Editing a minibinder against MalR

The target is the putative regulatory protein MalR.

Target sequence: MIDFESKFGKCPMYYTMSAVEGKWKWIILWEIYKAEVIRYNKLREELQPIAHKTLSKQLKELETSKLIHREQYNEVPPKVEYSLTNEGKTLIPILELMYQWGEKHIPKKE

Starting binder sequence: SNGEDEEEAEELAEMEDYINRMLSMARMFLILARFGLEKVPPDSPRARLLRKMEREILFLRAYFRKALAEVRARQ

Predicted complex (target, then binder):
Amino acid sequence: MIDFESKFGKCPMYYTMSAVEGKWKWIILWEIYKAEVIRYNKLREELQPIAHKTLSKQLKELETSKLIHREQYNEVPPKVEYSLTNEGKTLIPILELMYQWGEKHIPKKE
Amino acid sequence: SNGEDEEEAEELAEMEDYINRMLSMARMFLILARFGLEKVPPDSPRARLLRKMEREILFLRAYFRKALAEVRARQ
């Protein structure tokens, strides 16, 4: 098996691409940013039709990358909330650039 | 077949999926690098950085394309 991390672990573009790969990570980061703090169930509602297993996996990967913070409160029923870390917030200007590109390139009839 | 064959097939499928996700990221960041180049003077330090980023992304893309072909050949 190819070990990409061993080969490219110090490559800045590889590091960035691996932290945010897939179709869900950017939209999750955006939803958490908009809400500042969001409960798991609310986040899943915003991202329908995402499956629970898929969302849980994406959130774990983002947490492992230190881009989001997960907080569990010991109330009844238990509450889990997500927010961006300081590092995660540094990706927001990139999202804004992606939005600008989209605005420019949406098929015209504006 | 048995559990080992199913696990090997699953690992290859996961590797292929990961490589495809990385190729999609390379495409996106290449688009963004080129979009950034439209916004800056061509002789500027930022333009030089963006071209360096572009070359790095193209290298990674070529590597992932080769890796994808190798994974598909093993399936």

All structures and binding outcomes here are computed predictions rather than measurements.

Q: What do p.Met25His and p.Leu32Phe do in the binder's first helix?

A: Predicted affinity decreases sharply. His25 hydrogen bonds to the target's Val20 backbone but loses methionine's packing against target Met17 and Trp26, while Phe32 trades target Leu97 for Trp101. Lost hydrophobic contact is a plausible cause. The starting design remains the incumbent, the best so far, which only an improved variant replaces.

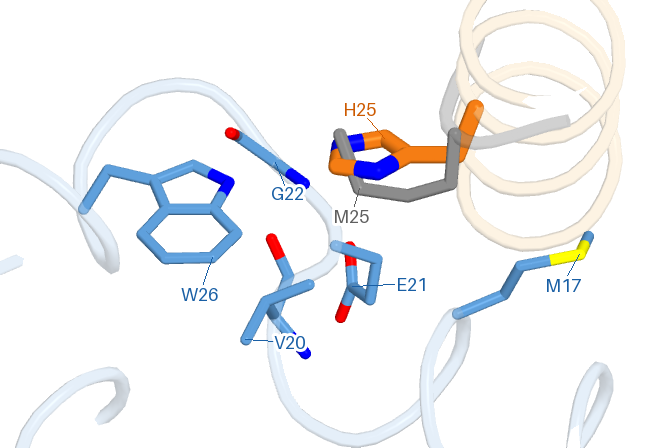
The p.Met25His edit near target Met17, Val20 and Trp26, with the old side chain gray, the new one orange and target residues blue. The close-ups each come from a single predicted structure, whose polar contacts are dashed; some don't hold up in repeat predictions, and the text doesn't count them.

Q: What about two glutamines in that helix, p.Met15Gln and p.Lys39Gln?

A: Predicted affinity increases, and this variant becomes the incumbent. Gln15 keeps target Met1 and exchanges Phe4 for Ile2. Gln39 gives up a hydrogen bond to target Gln100 and only grazes that area. These contacts don't explain the gain, and neither edit can claim it alone.

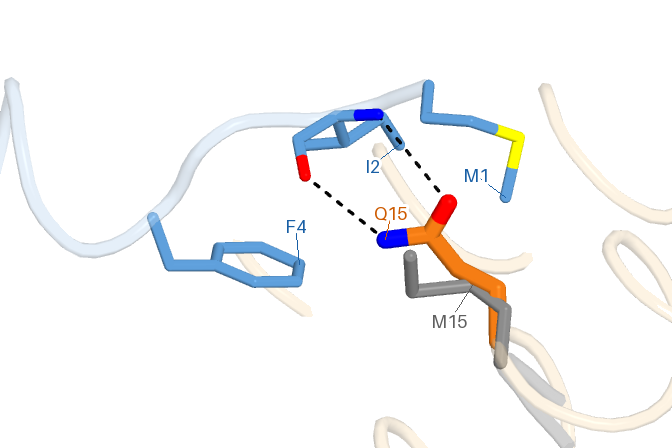
The p.Met15Gln edit beside target Met1, Ile2 and Phe4.

Q: How does p.Gln15Tyr fare with p.Tyr63Glu in the second helix?

A: Predicted affinity holds about steady, so neither is kept. Tyr15 recovers target Phe4 and hydrogen bonds to the Ile2 backbone. Glu63 leaves Phe4 but forms a salt bridge with target Lys7. The gains and losses may cancel.

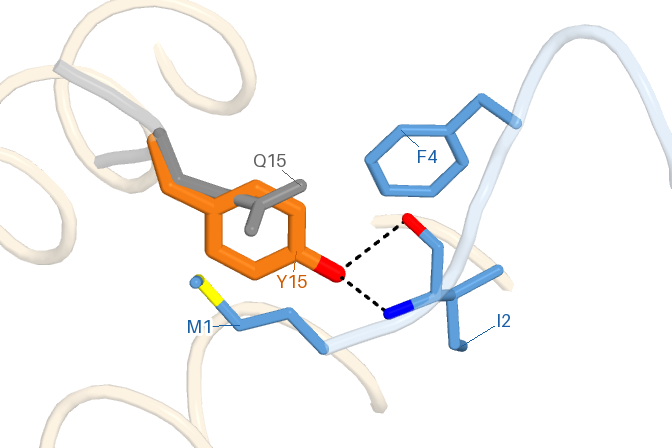
The p.Gln15Tyr edit with target Met1, Ile2 and Phe4.

Q: What happens when two binder glutamates are replaced, through p.Glu11Ser and p.Glu56Met?

A: The pair is predicted to be harmless, without displacing the incumbent. Ser11 merely brushes target Met1, where glutamate had no steady contact. Met56 keeps target Met13 and adds Cys11, while binder Met25 loses target Trp26.

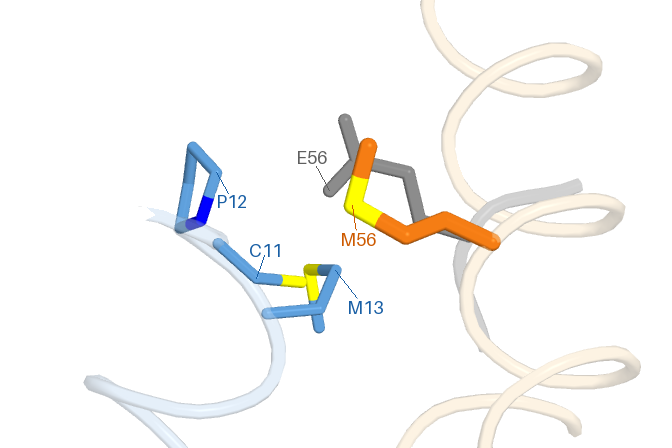
The p.Glu56Met edit near target Cys11, Pro12 and Met13.

Q: What comes of p.Met53Ala and p.Ala67Ser in the second helix?

A: Together they are predicted to be helpful, and both carry forward. As before, position 53 rests against target Met13 and position 67 against target Phe4. A smaller side chain may fit better beside Met13, although neither edit is tested alone.

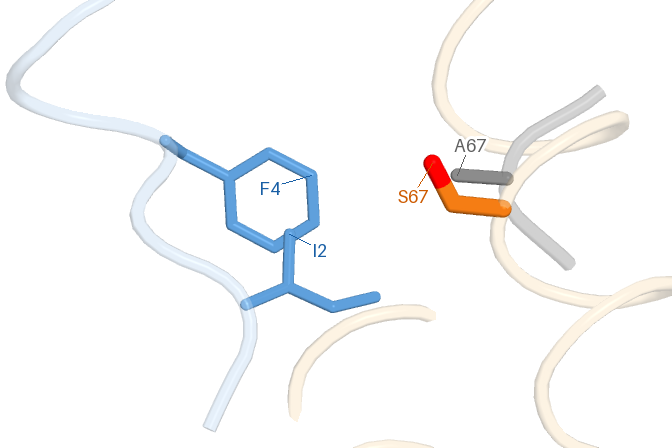
The p.Ala67Ser edit beside target Ile2 and Phe4.

Q: How does the binder respond to p.Met25Arg with p.Ala53Thr?

A: Predicted affinity decreases greatly. Arg25 gains a salt bridge to target Glu21 and a hydrogen bond to the Met17 backbone, but both it and binder Phe29 lose target Val20. Thr53 still meets target Met13. The new polar bonds may be poor compensation for disturbed packing, though threonine could share the blame.

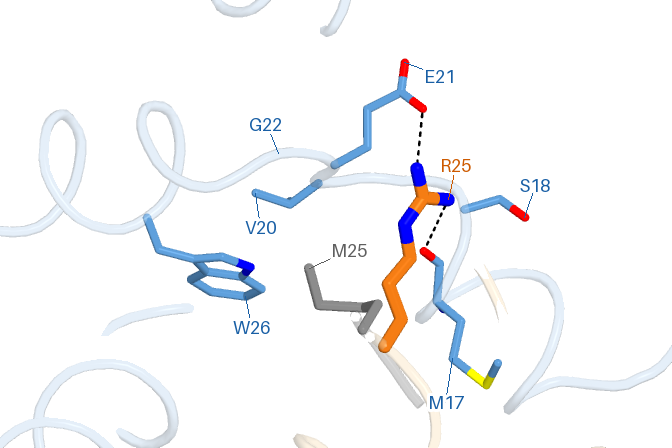
The p.Met25Arg edit among target Met17, Val20 and Glu21.

Q: What does removing a hydroxyl from the first helix, with p.Tyr18Phe, do?

A: Predicted affinity is essentially unchanged, and tyrosine stays. The ring still lies against target Phe4, but the hydrogen bond to target Tyr14 disappears. That bond seems to add little, perhaps because water can satisfy the same groups.

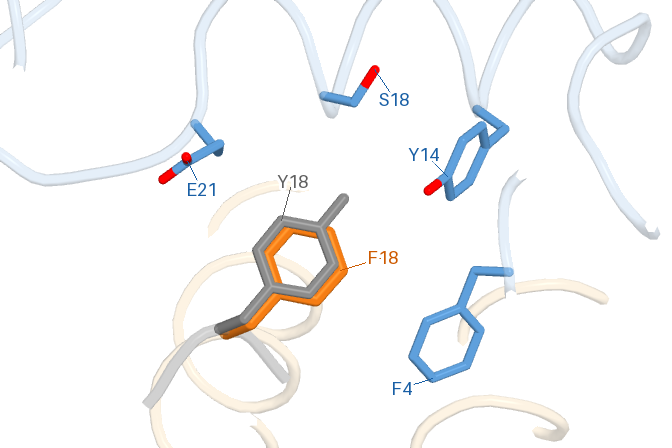
The p.Tyr18Phe edit with target Phe4 and Tyr14.

Q: What about p.Gly36Lys, late in the first helix?

A: This edit increases predicted affinity and joins the incumbent. Glycine has no lasting contact, whereas lysine reaches target Leu97. Lysine's long hydrocarbon stem can pack against leucine despite its charged tip, and replacing flexible glycine may also steady the helix.

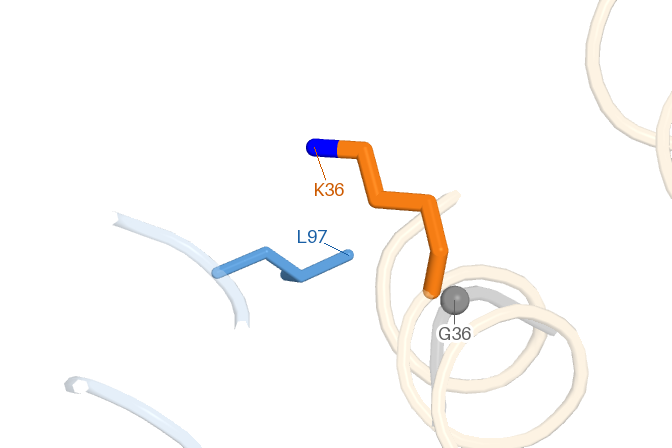
The p.Gly36Lys edit beside target Leu97.

Q: What follows from p.Met25Thr and p.Ala69Val, one in each helix?

A: The variant is predicted to be harmless but no better. Thr25 keeps target Met17 and Glu21, loses Val20 and Trp26, and hydrogen bonds to the Gly22 backbone. Position 69 remains off the interface. Methionine's full reach is apparently dispensable here, perhaps because the new bond compensates.

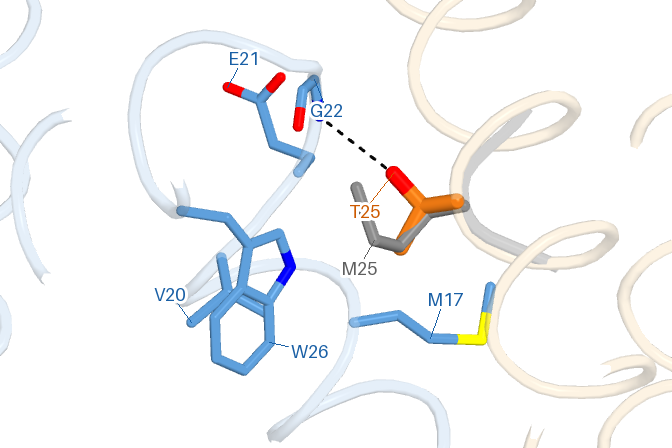
The p.Met25Thr edit near target Met17, Glu21 and Gly22.

Q: How does a ring in the second helix, p.Ala53Phe, fare?

A: It is predicted to be harmful. Phe53 touches target Met13 just as alanine does, but binder Met25, Phe29 and Lys36 lose target Trp26, Val20 and Leu97, respectively. The added bulk may nudge the first helix out of position.

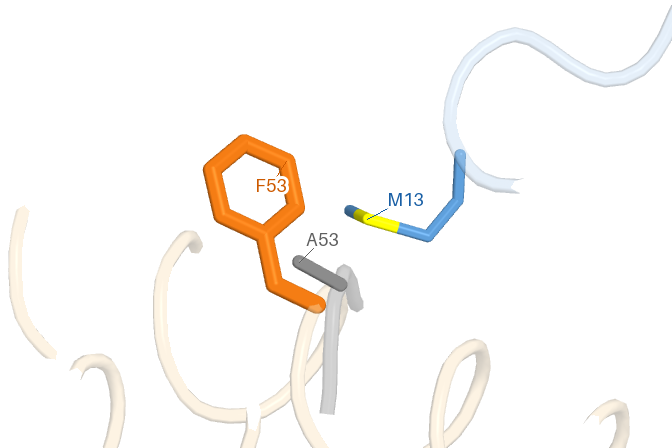
The p.Ala53Phe edit next to target Met13.

Q: What does p.Leu32Phe do by itself?

A: Predicted affinity decreases. Leucine sits against target Leu97 and Met98, while the ring keeps Met98 and swaps Leu97 for Trp101. Both side chains are hydrophobic, so shape probably matters. This edit may account for part of the first variant's loss.

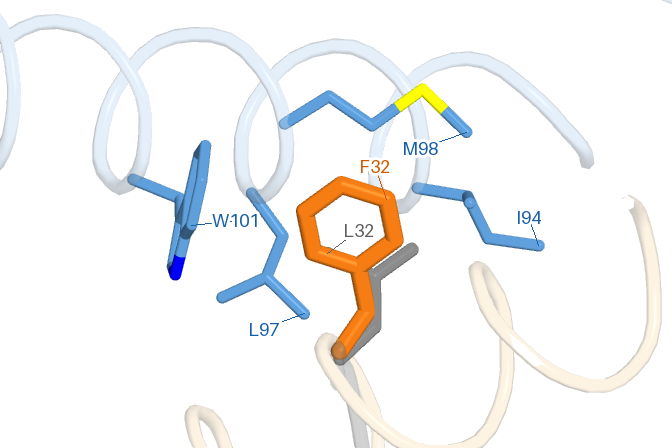
The p.Leu32Phe edit among target Leu97, Met98 and Trp101.

Q: And p.Leu60Trp, midway along the second helix?

A: The edit is predicted to be very harmful. Tryptophan retains target Phe8, Tyr14 and Met17 but exchanges Met13 for Cys11. Binder Ala26, Tyr63 and Ser67 each lose a contact too, suggesting that the double ring is too large for leucine's space.

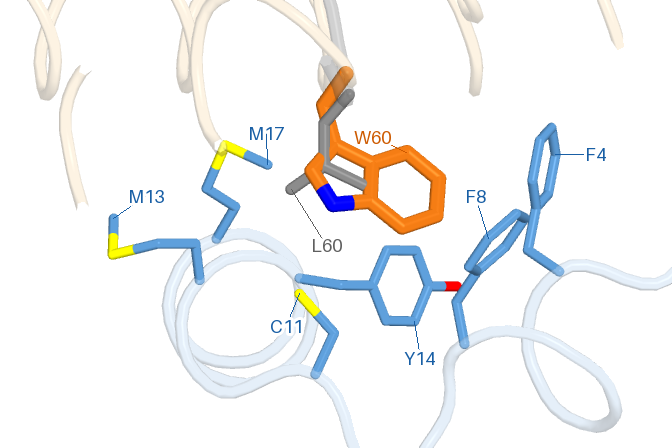
The p.Leu60Trp edit with target Phe8, Cys11, Met13, Tyr14 and Met17.

Q: What is the effect of p.Met22Tyr with p.Tyr63Phe?

A: The pair decreases predicted affinity. Tyr22 keeps methionine's target partners, Tyr14, Met17, Ser18 and Glu21, and Phe63 adds target Ile2. Other contacts shift both ways, with binder Arg21 losing target Gly22 and binder Ile57 gaining target Met17. A rigid ring at 22 may fit less well, but the cause is not isolated.

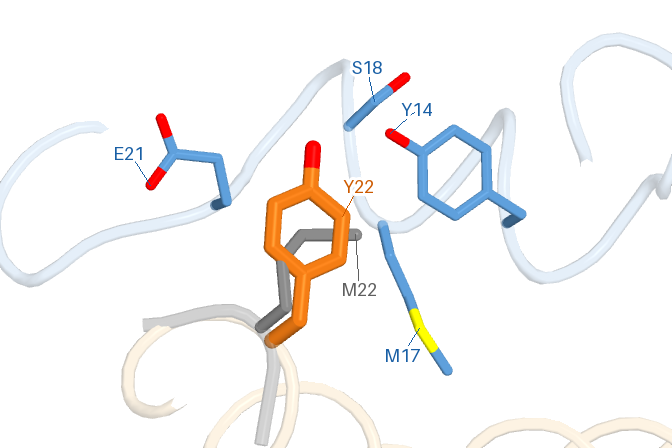
The p.Met22Tyr edit near target Tyr14, Met17, Ser18 and Glu21.

Q: How do p.Tyr18Phe and p.Ala33Phe behave together in the first helix?

A: Predicted affinity stays about level. Phe18 again lacks the bond to target Tyr14, and Phe33 reaches target Met13, which alanine does not. Binder Glu38 meanwhile loses its salt bridge to target Lys104, possibly offsetting the new packing.

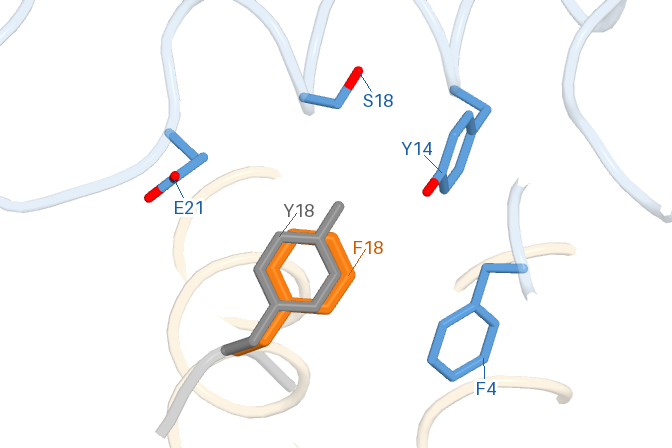
The p.Tyr18Phe edit beside target Phe4 and Tyr14.

Q: What happens with p.Met25Trp alone?

A: Predicted affinity decreases. Trp25 reaches target Met98 and hydrogen bonds to the Gly22 backbone, but leaves Met17 and Val20. Threonine, which is tolerated, bonds to that same backbone while keeping Met17, so the cost may lie in bulk or in losing Met17.

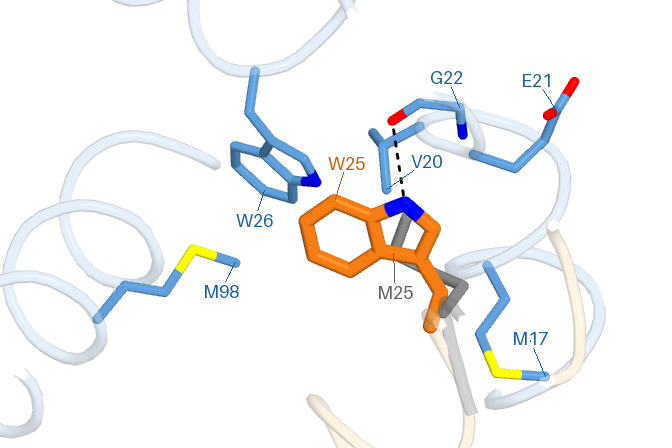
The p.Met25Trp edit among target Met17, Gly22, Trp26 and Met98.

Q: What if two binder leucines change, through p.Leu32Ile and p.Leu60Phe?

A: There is a large decrease in predicted affinity. Both positions keep their partners, with Ile32 adding target Trp101 and Phe60 adding target Cys11. However, binder Glu38 loses its salt bridge, and binder Ala26 leaves target Met17, as it does with Trp60. Crowding at 60 is a reasonable suspicion, though isoleucine may contribute.

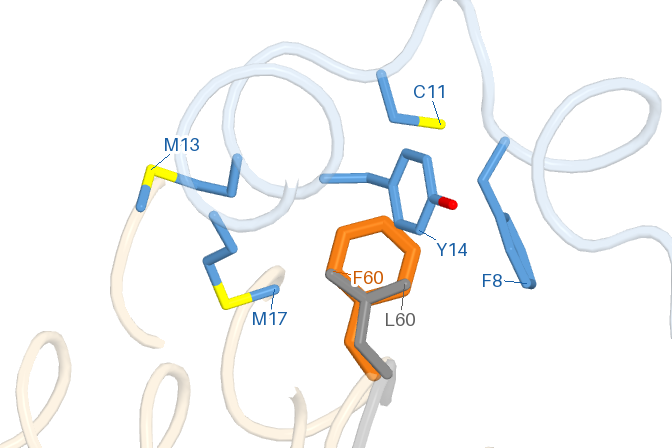
The p.Leu60Phe edit with target Phe8, Cys11, Met13, Tyr14 and Met17.

Q: What does p.Tyr18Phe do alongside p.Lys66Arg?

A: The combination is predicted to be harmless and is not adopted. Phe18 holds target Phe4 without bonding to Tyr14. In the second helix, position 66 keeps its positive charge and has no stable target contact either way.

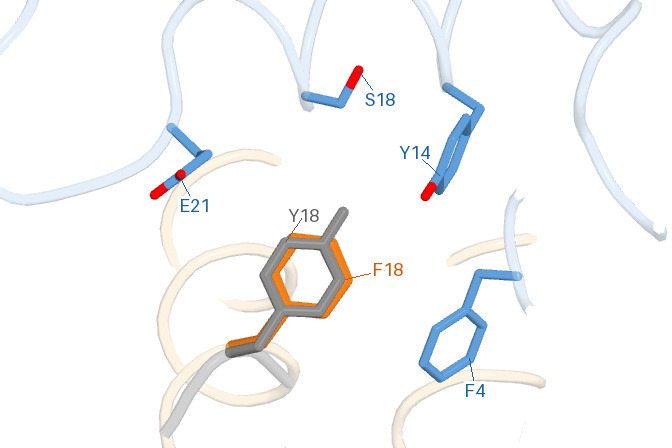
The p.Tyr18Phe edit near target Phe4 and Tyr14.

Q: And p.Tyr18Phe with p.Ile57Thr?

A: Predicted affinity hardly moves. Phe18 behaves as before. The smaller, more polar Thr57 only skims target Met13, where isoleucine packs, and binder Phe29 loses target Val20.

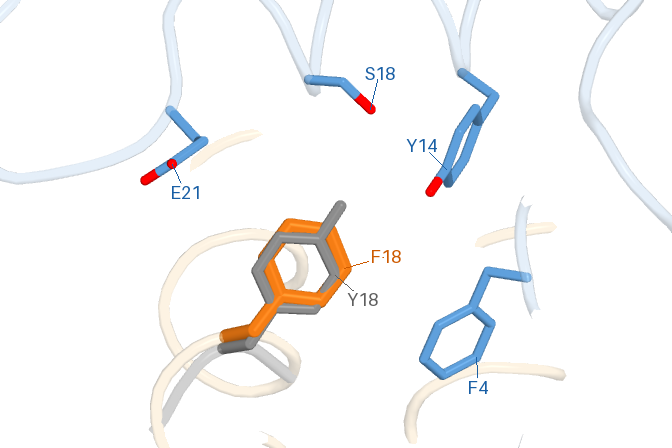
The p.Tyr18Phe edit alongside target Phe4 and Tyr14.

Q: How does p.Ile57Thr fare on its own?

A: It is predicted to be harmless, and the incumbent stands. Contact with target Met13 again fades, and binder Glu11, Met25 and Phe29 lose target Met1, Glu21 and Val20, respectively. The contacts don't reveal why these losses cost so little.

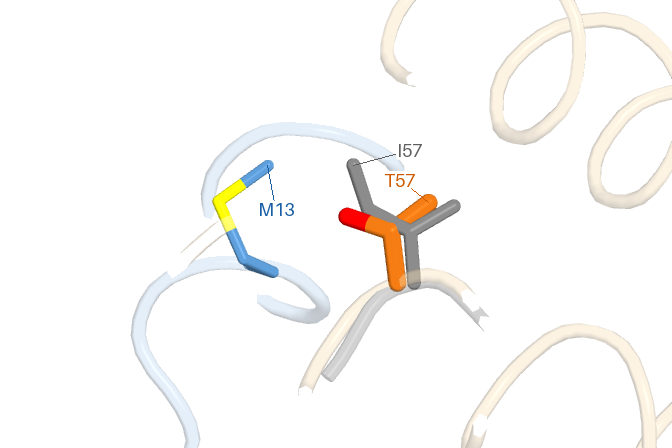
The p.Ile57Thr edit beside target Met13.

The best design overall carries p.Met15Gln, p.Gly36Lys, p.Lys39Gln, p.Met53Ala and p.Ala67Ser. Its predicted affinity is far higher than the starting binder's, and its interface is modelled with confidence.

Final binder sequence: SNGEDEEEAEELAEQEDYINRMLSMARMFLILARFKLEQVPPDSPRARLLRKAEREILFLRAYFRKSLAEVRARQ

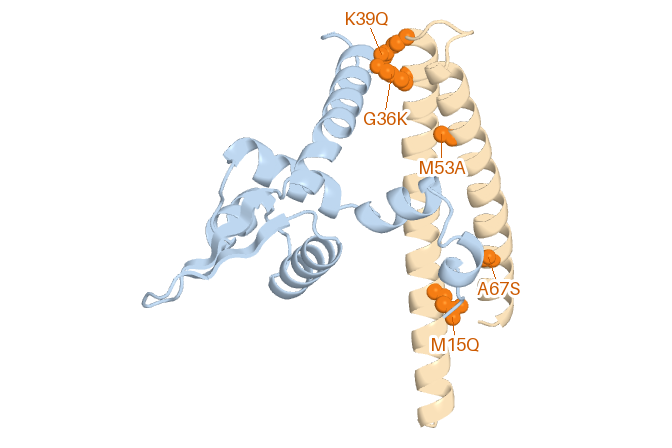
The final complex, with the target pale blue, the binder pale orange and side chains that differ from the start as orange spheres.

For MalR, the predictions favor a largely hydrophobic face with nonaromatic side chains at several central positions. Leucine suits binder position 60, against target Phe8, Met13, Tyr14 and Met17, and position 32, against target Leu97 and Met98. Methionine suits 22 and 25, near target Met17 and Glu21, with threonine tolerated at 25. Binder Phe29, Phe35 and Phe64 supply aromatic packing around target Met13, Trp101 and Phe4, respectively, while binder Arg21 and Glu38 pair with target Glu21 and Lys104. Those residues are never edited, so their importance is inferred from structure alone.

The predictions also favor lysine over glycine at binder position 36, alanine at 53 together with serine at 67, and glutamines at 15 and 39 as a pair. They are indifferent to the hydroxyl of binder Tyr18 and to threonine at 57. They argue against tryptophan at 25 or 60 and phenylalanine at 32 or 53. On the weaker evidence of paired edits, they also disfavor histidine or arginine at 25, tyrosine at 22 and phenylalanine at 60. Extra bulk where the binder already fits tends to lower predicted affinity, even when it brings a new contact or hydrogen bond.